# Reading a nanobody interface with SigE, swap by swap

The starting design is a 123-residue nanobody modelled with all three CDR loops against SigE, a bacterial ECF sigma factor for RNA polymerase.

Target sequence: MSTFLQASIDPAIVSRARRGDMKAHELVYKAYAKPVYNLAIRILRDPHQAEEVMQDTFIEVIRKIGSYRGDAPVGAWIRRIAVNKALMVLRSAWHRLATPLEAEHLRPADDHIAMGDGLRAVECAELERQLAQLSPVTGAVIWLYDVEGYTHKEIGTMMGKTASFSKSQLSRGHEKLRRMMADAGEVETCMQVSNSY

Starting nanobody: EVQLLESGGGEVQPGGSLRLSCAASGFTFSDSRMSWYRQAPGKQREWVSTIYPLGLTSYAESVKGRFTISRDNAKNTLYLQMSSLRAEDTAVYYCAKLDDEDPSSLSPDSYYWGQGTLVTVKP

Folding the sequences together gives this model.
């Protein structure tokens, strides 16, 4: 599953953060900053924008953790904030149609996020390279559905679109990925090994 | 129209194995997250396992290491390989697909269900 759900933090630290303890907030940041950055870079493909999303996410965590009800793991709550901020940035880039959008940002898959080793680490890096060849919107939908486990309804809502939009993007992206992966040989083991978090 | 048809249930001794199948139609199977649920007599329907389009799988803690979910996209078929079966695994097993237009994934009404297949593990 997602690295957000595998990151662990002592519930007592979450309780202290809810009461405004800034040392507890630092521990929350240390536990979740990397997962937030990695999600943001996968959606935005721009290290600068991903850093901004990470910082903005934790500003909002500080402001709102007092109202966190505990209905979901704190990692899932932080993840939703990060996704919403990353998608807001993605939508802003689409609104700059009159300005040339740089197709070549920094390299889209810039980290070797695969924490496993050997063959499965290589296969995860190949999947990430293939996702980078899809449009940013299509790649985001695939990541949110296939890796983060959101529903089409949730993805549609977070993107200011519909469930049908999310389904269409996923279907088109899957078709392209399957062609690329059939040419490359293997895909499915990467996801299972990476979920060892 | 979404249609799900389970098969492969039956009676088995403790420690035995069964393989369930679910034939699917009426949607793009290869793009869909697919799940198994089960319902023991007098109990609520409970989640067993999910498989995602790109191959990610997850399992309820009670079945990890004993059950394996898989799919065959060419045949539009979902599978559940069950081994080391126990009396508490006795239930009707359901193939499930989340309704993409329903906002809630927590309600039984949010899923399309098959008719179920009964698995009985004799004491």
């Amino acid at each position: 599953m997602s690295t957000f759900l595998q990151a662990s933090i002592d519930p007592a630290i979450v309780s202290r953060a809810r009461r405004g303890d800034m040392k507890a907030h630092e521990l929350v940041y240390k536990a979740y900053a990397k997962p937030v950055y990695n999600l943001a870079i996968r959606i935005l493909r721009d290290p600068h924008q991903a850093e901004e999303v990470m910082q903005d996410t934790f500003i909002e965590v500080i402001r709102k953790i007092g109202s966190y009800r505990g209905d979901a793991p704190v990692g899932a709550w932080i993840r939703r904030i990060a996704v919403n901020k990353a998608l807001m940035v993605l939508r802003s880039a689409w609104h700059r149609l009159a300005t040339p959008l740089e197709a070549e940002h920094l390299r889209p898959a810039d980290d070797h996020i695969a924490m496993g080793d050997g063959l499965r680490a290589v296969e995860c890096a190949e999947l990430e390279r293939q996702l980078a060849q899809l449009s940013p919107v299509t790649g985001a939908v695939i990541w949110l559905y296939d890796v983060e486990g959101y529903t089409h309804k949730e993805i549609g809502t977070m993107m200011g679109k519909t469930a049908s939009f999310s389904k269409s993007q996923l279907s088109r992206g899957h078709e392209k990925l399957r062609r690329m992966m059939a040419d490359a040989g293997e895909v499915e083991t990467c996801m299972q090994v990476s979920n060892s978090y | 129209e979404v249609q799900l048809l389970e098969s492969g249930g039956g009676e088995v001794q403790p420690g035995g194995s069964l393989r369930l199948s679910c034939a699917a139609s009426g949607f793009t199977f290869s793009d869909s997250r697919m799940s198994w649920y089960r319902q023991a007599p007098g109990k609520q329907r409970e989640w067993v396992s999910t498989i995602y389009p790109l191959g990610l799988t997850s399992y309820a803690e009670s079945v990890k290491g004993r059950f394996t979910i898989s799919r065959d996209n060419a045949k539009n078929t979902l599978y559940l390989q069950m081994s080391s079966l126990r009396a508490e695994d006795t239930a009707v097993y359901y193939c499930a697909k989340l309704d993409d237009e329903d906002p809630s994934s927590l309600s039984p009404d949010s899923y399309y269900w098959g008719q179920g297949t009964l698995v009985t593990v004799k004491p």

In CDR1, S30 and D31 reach target R178, while R33 hydrogen bonds to target Y145, G149 and Y150. CDR2 rests against target D146, H174 and their neighbours, and CDR3 meets target T151, H152, K153 and K167. Numbering runs sequentially along each chain and follows no antibody scheme.

Every structure and binding outcome here comes from computation, with nothing measured. Each candidate makes its swaps on the best design so far.

## 1. R33L

Binder R33 lies against target Y145 and G149 and hydrogen bonds to the backbone of G149 and Y150. What does R33L do to binding?

Result: Greatly reduced binding is predicted.

No reliable pose emerges. Leucine's side chain cannot donate hydrogen bonds, which probably costs the binder its hold on this target loop.

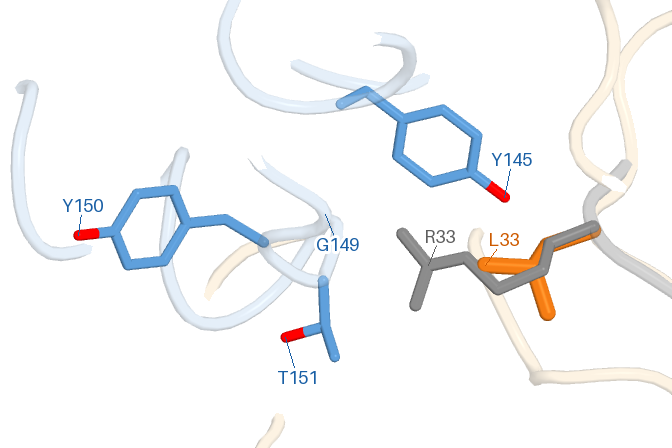
R33L laid onto the earlier pose, with the old side chain gray, the new one orange and target Y145, G149, Y150 and T151 blue. Dashes in these pictures mark polar contacts in a single prediction; the text follows the consensus of the predictions, so the two can differ.

## 2. L54F/G55K

In CDR2, L54 sits against target D146 and H174, while G55 has no consistent partner. Would L54F/G55K bind more weakly or more strongly?

Result: Much more weakly, the prediction says.

The binder's placement becomes uncertain. The ring may be too bulky, or the loop may need glycine's flexibility, but this pair cannot separate those effects.

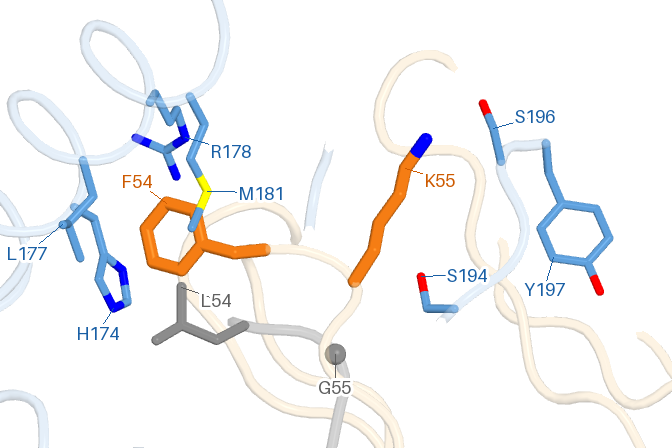
L54F/G55K with target H174, L177, R178 and M181.

## 3. D31H

Binder D31 hydrogen bonds to target S171 and H174 and forms a salt bridge with R178. Weaker or stronger with D31H?

Result: Far weaker, as modelled.

No dependable arrangement is found. Histidine lacks the negative charge, so losing the salt bridge is a likely cause.

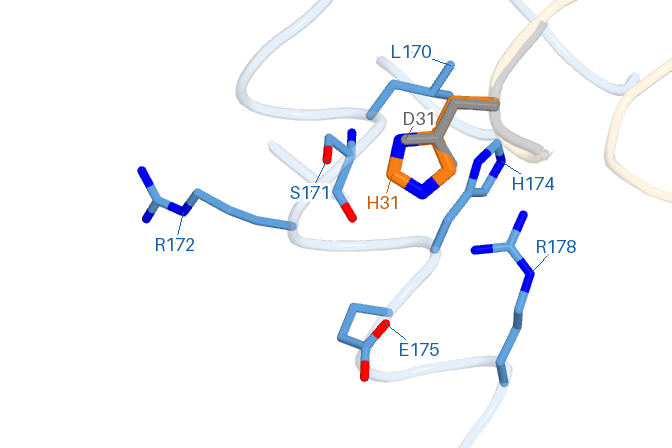
D31H laid onto the earlier pose, beside target S171, H174 and R178.

## 4. F29I/P108L

Neither F29 in CDR1 nor P108 in CDR3 keeps steady contact with SigE. What is the net effect of F29I/P108L?

Result: A large net loss in predicted binding.

The pose is unresolved, and direct contacts do not explain why. Either residue might support the shape of its loop.

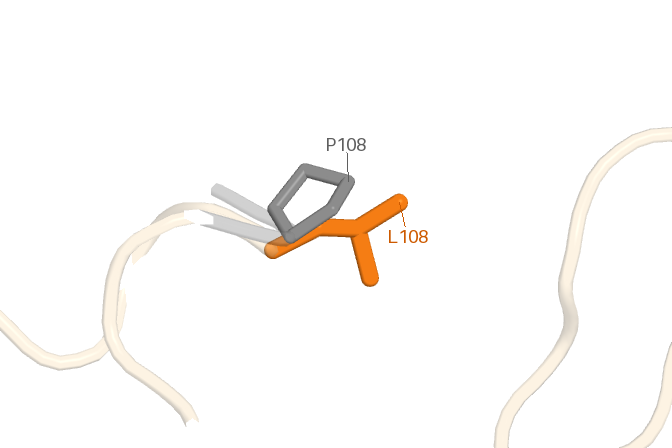
P108L laid onto the earlier pose, with no target residue close enough to draw.

## 5. R33V

R33V puts a short, branched side chain where the binder's arginine reaches the backbone of target G149 and Y150. What is the consequence for binding?

Result: Sharply reduced binding is expected.

The binder cannot be placed with confidence. Like leucine, valine lacks arginine's reach and polar tip, suggesting that hydrophobic packing alone is insufficient here.

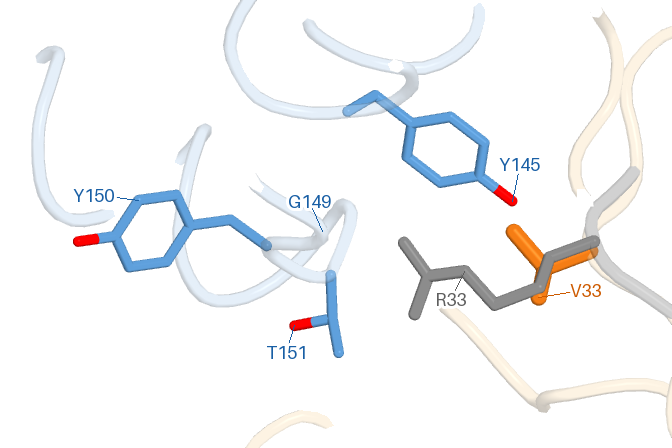
R33V laid onto the earlier pose, beside target Y145, G149 and Y150.

## 6. P53V

P53 in CDR2 nestles against target Y145, D146 and H174. Would P53V weaken or strengthen binding?

Result: Weaken it greatly, by prediction.

There is no trustworthy pose to inspect. Valine is similar in size, so the loss may reflect how proline's ring constrains the backbone.

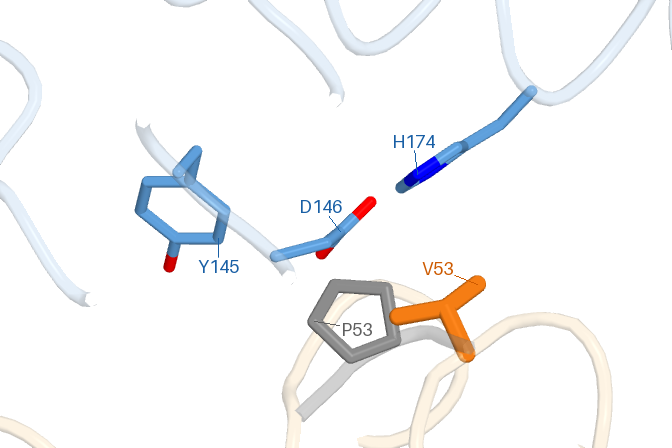
P53V with target Y145, D146 and H174.

## 7. D31N/S58G

Binder D31 bonds with target S171, H174 and R178, while S58 in CDR2 only grazes target M1. Weaker or stronger with D31N/S58G?

Result: Weaker, as computed.

The binding geometry is uncertain. Asparagine keeps aspartate's shape without its charge, so the salt bridge may matter, although S58G could also contribute.

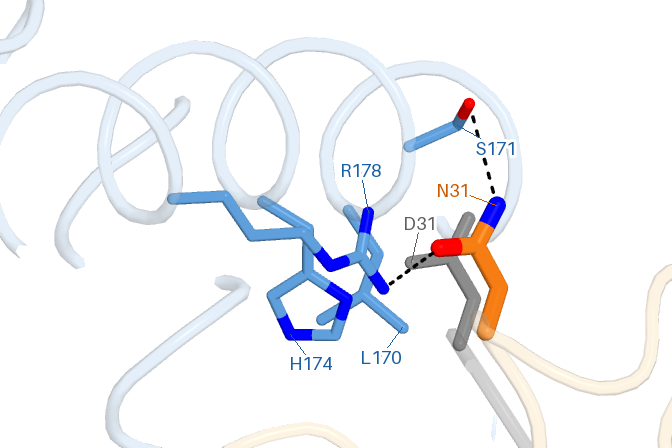
D31N with target S171, H174 and R178.

## 8. D102A

D102 in CDR3 makes only glancing contact with target K153. What is the net effect of D102A?

Result: A net gain in predicted binding.

The backbone of A102 hydrogen bonds to target T151. A small, uncharged side chain may let the loop settle closer. D102A is carried forward.

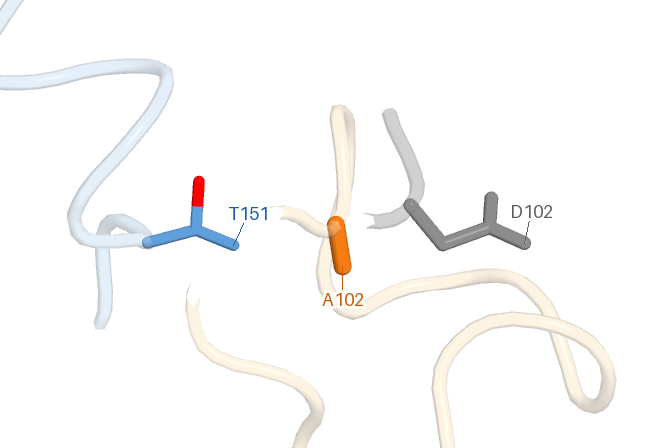
D102A beside target T151, with the old binder laid onto the new pose.

## 9. D31R

D31R reverses the charge of the binder residue paired with target S171, H174 and R178. How does binding respond?

Result: Modelled binding is greatly reduced.

R31 merely brushes target Y145 and S171. The pose shifts, and binder S30 loses its backbone bond to target R178, though binder D100 gains bonds to target Y145 and H152. Repulsion from target R178 is a plausible cause.

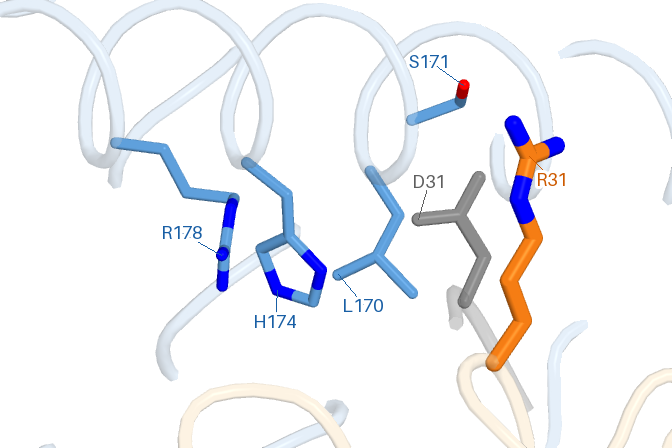
D31R with target S171, H174 and R178.

## 10. L54F

Binder L54 now fits among target D146, H174, L177 and M191. Would L54F alone bind more weakly or more strongly?

Result: Much more weakly, in the model.

F54 keeps only target H174 and L177. Binder R33 loses contacts with target Y145 and Y150, and new CDR3 bonds do not compensate. The ring probably fits poorly enough to disturb the neighbouring loop.

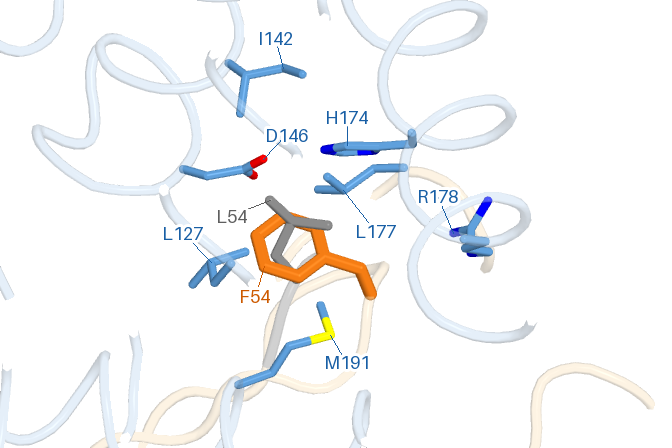
L54F with target D146, H174, L177 and M191.

## 11. E101R

E101 in CDR3 lightly touches target K153 and A163. Weaker or stronger with E101R?

Result: Predicted to be weaker.

R101 skims target K153, and binder R33 loses its backbone hydrogen bond to target Y145. Positive charge may be unwelcome beside the target's lysine.

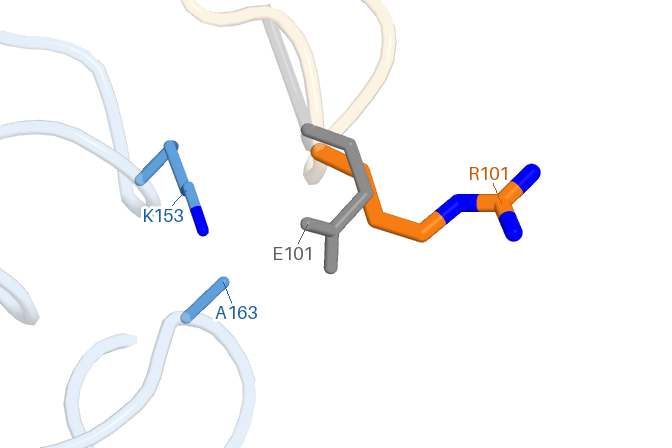
E101R with target K153 and A163.

## 12. D31Y

D31Y places an aromatic ring where the binder's aspartate engages target S171, H174 and R178. What is the net effect?

Result: A large net loss in computed binding.

No convincing pose appears. Together with histidine, asparagine and arginine, this suggests that the site suits a small acid in the current arrangement.

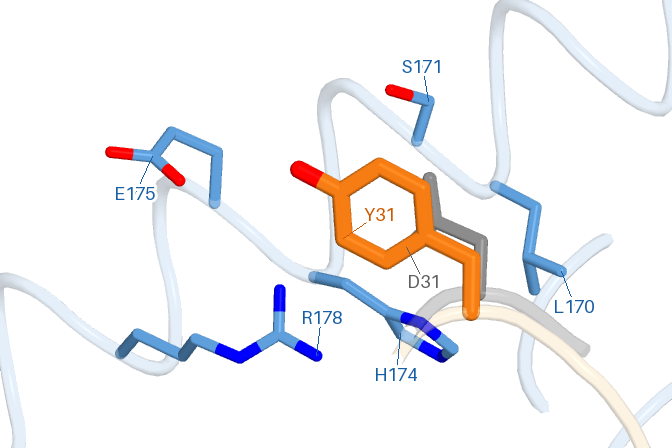
D31Y with target S171, H174 and R178.

## 13. Y52N

Y52 in CDR2 leans on target D146 and G149. What does Y52N mean for binding?

Result: Enhanced binding is predicted.

N52 hydrogen bonds to target D146, and the pose shifts. Binder D100 gains bonds to target Y145 and H152, and binder S105 meets target Y150. Meanwhile, binder D31 leaves target S171, and binder R33 loses its backbone bond to target Y145. A compact amide probably suits the target's acid and gives CDR3 room to engage. Y52N is kept alongside D102A.

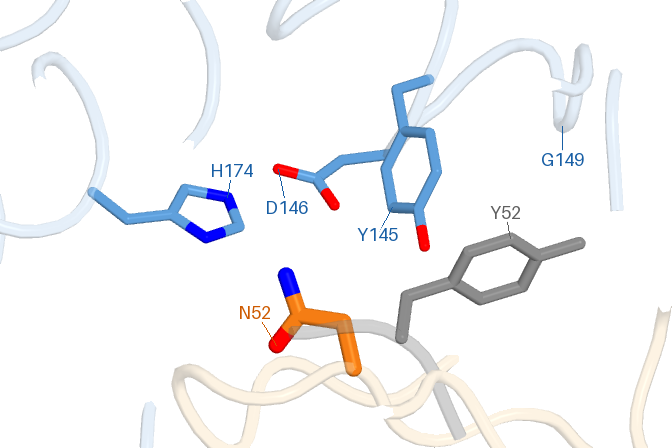
Y52N with target Y145, D146, G149 and H174.

## 14. Y59T/S104N

Y59 in CDR2 has no lasting target contact, and S104 in CDR3 just reaches target T151 and E154. Would Y59T/S104N weaken or strengthen binding?

Result: Strengthen it, according to the prediction.

T59 still has no steady partner, N104 grazes target E154, and binder L106 loses its packing against target A76. These contacts do not explain the gain, and neither swap can be credited alone. Both join the best design so far.

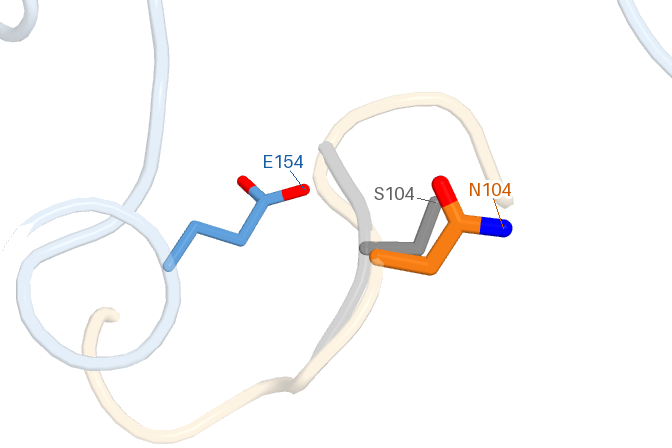
S104N with target E154.

## 15. L98E

L98 in CDR3 rests against target T151. Weaker or stronger with L98E?

Result: Expected to be weaker.

E98 still touches target T151, but the binder moves. Its R33 gains hydrogen bonds, while its D100 loses those to target Y145 and H152. A charge may be costly in this packed spot, especially near the acidic D100.

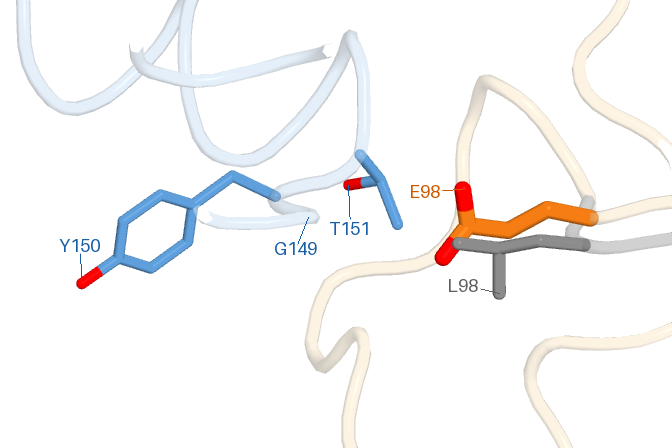
L98E with target G149, Y150 and T151.

## 16. N52Y

Binder N52 touches and hydrogen bonds to target D146. What is the net effect of restoring tyrosine with N52Y?

Result: A large net loss in modelled binding.

Y52 touches target D146 without the hydrogen bond. The pose shifts, returning binder D31 to target S171 and H174 but separating binder L54 from target R178. The reversal supports the idea that a small polar partner suits target D146.

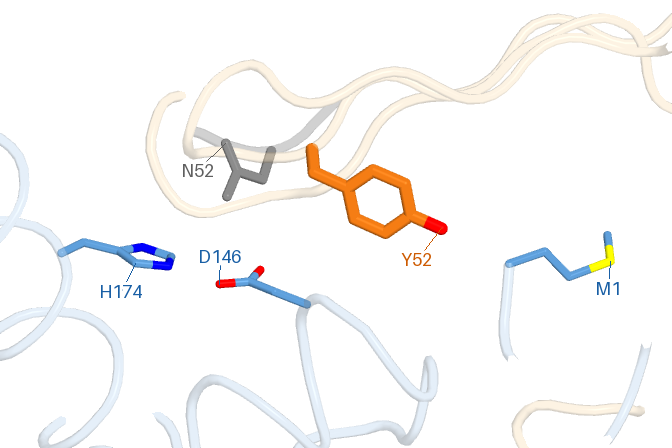
N52Y with target M1, D146 and H174.

## 17. L54E/S105R

Binder L54 lies against target H174, L177 and R178. In CDR3, S105 touches target Y150 and hydrogen bonds to target E154 through both backbone and side chain. How does L54E/S105R affect binding?

Result: Greatly reduced binding is predicted.

No reliable pose remains, although each new charge looks complementary to a target neighbour. Lost hydrophobic packing or disruption of serine's close bonds could be responsible, and neither swap is tested alone.

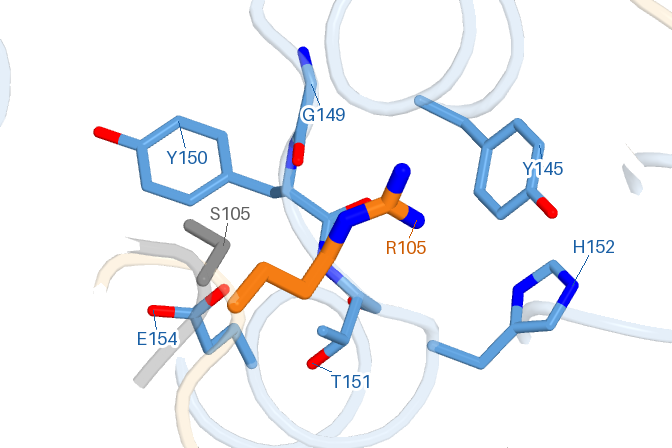
S105R laid onto the earlier pose, beside target Y150, T151 and E154.

## The best design and what SigE wants

Candidate 14 is the best overall. It carries Y52N/Y59T/D102A/S104N, has a confidently modelled interface and is predicted to bind far better than the start.

Final sequence: EVQLLESGGGEVQPGGSLRLSCAASGFTFSDSRMSWYRQAPGKQREWVSTINPLGLTSTAESVKGRFTISRDNAKNTLYLQMSSLRAEDTAVYYCAKLDDEAPNSLSPDSYYWGQGTLVTVKP

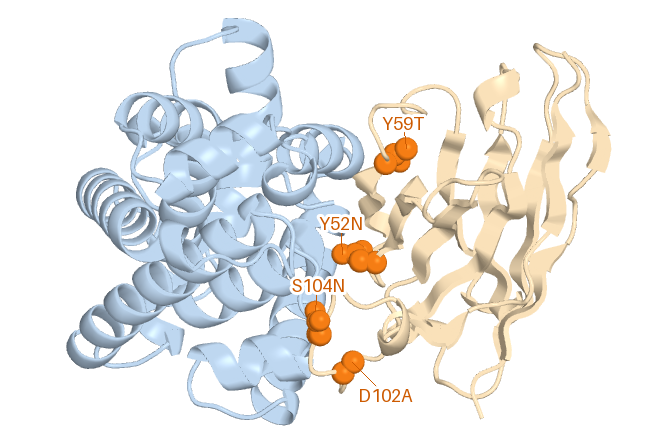
The final complex, with SigE pale blue, the binder pale orange and side chains that differ from the start as orange spheres.

The predictions favor a binder that hydrogen bonds along the target stretch from Y145 to E154. On the binder, that means a long donor at R33 for the target backbone, a small amide at N52 for target D146, and a small neutral residue at A102, whose backbone meets target T151. Binder D100 bonds to target Y145, H152 and K153, and binder S105 to target E154, though neither is varied alone.

Compact nonpolar residues are favored for packing: binder P53 against target H174, binder L54 against target H174, L177 and R178, and binder L98 against target T151.

The predictions disfavor leucine or valine at binder position 33, aromatic rings at 52 or 54, valine at 53, an acid at 98 and arginine at 101. They also favor aspartate at 31 in the earlier pose, although it is not among the final design's steady contacts.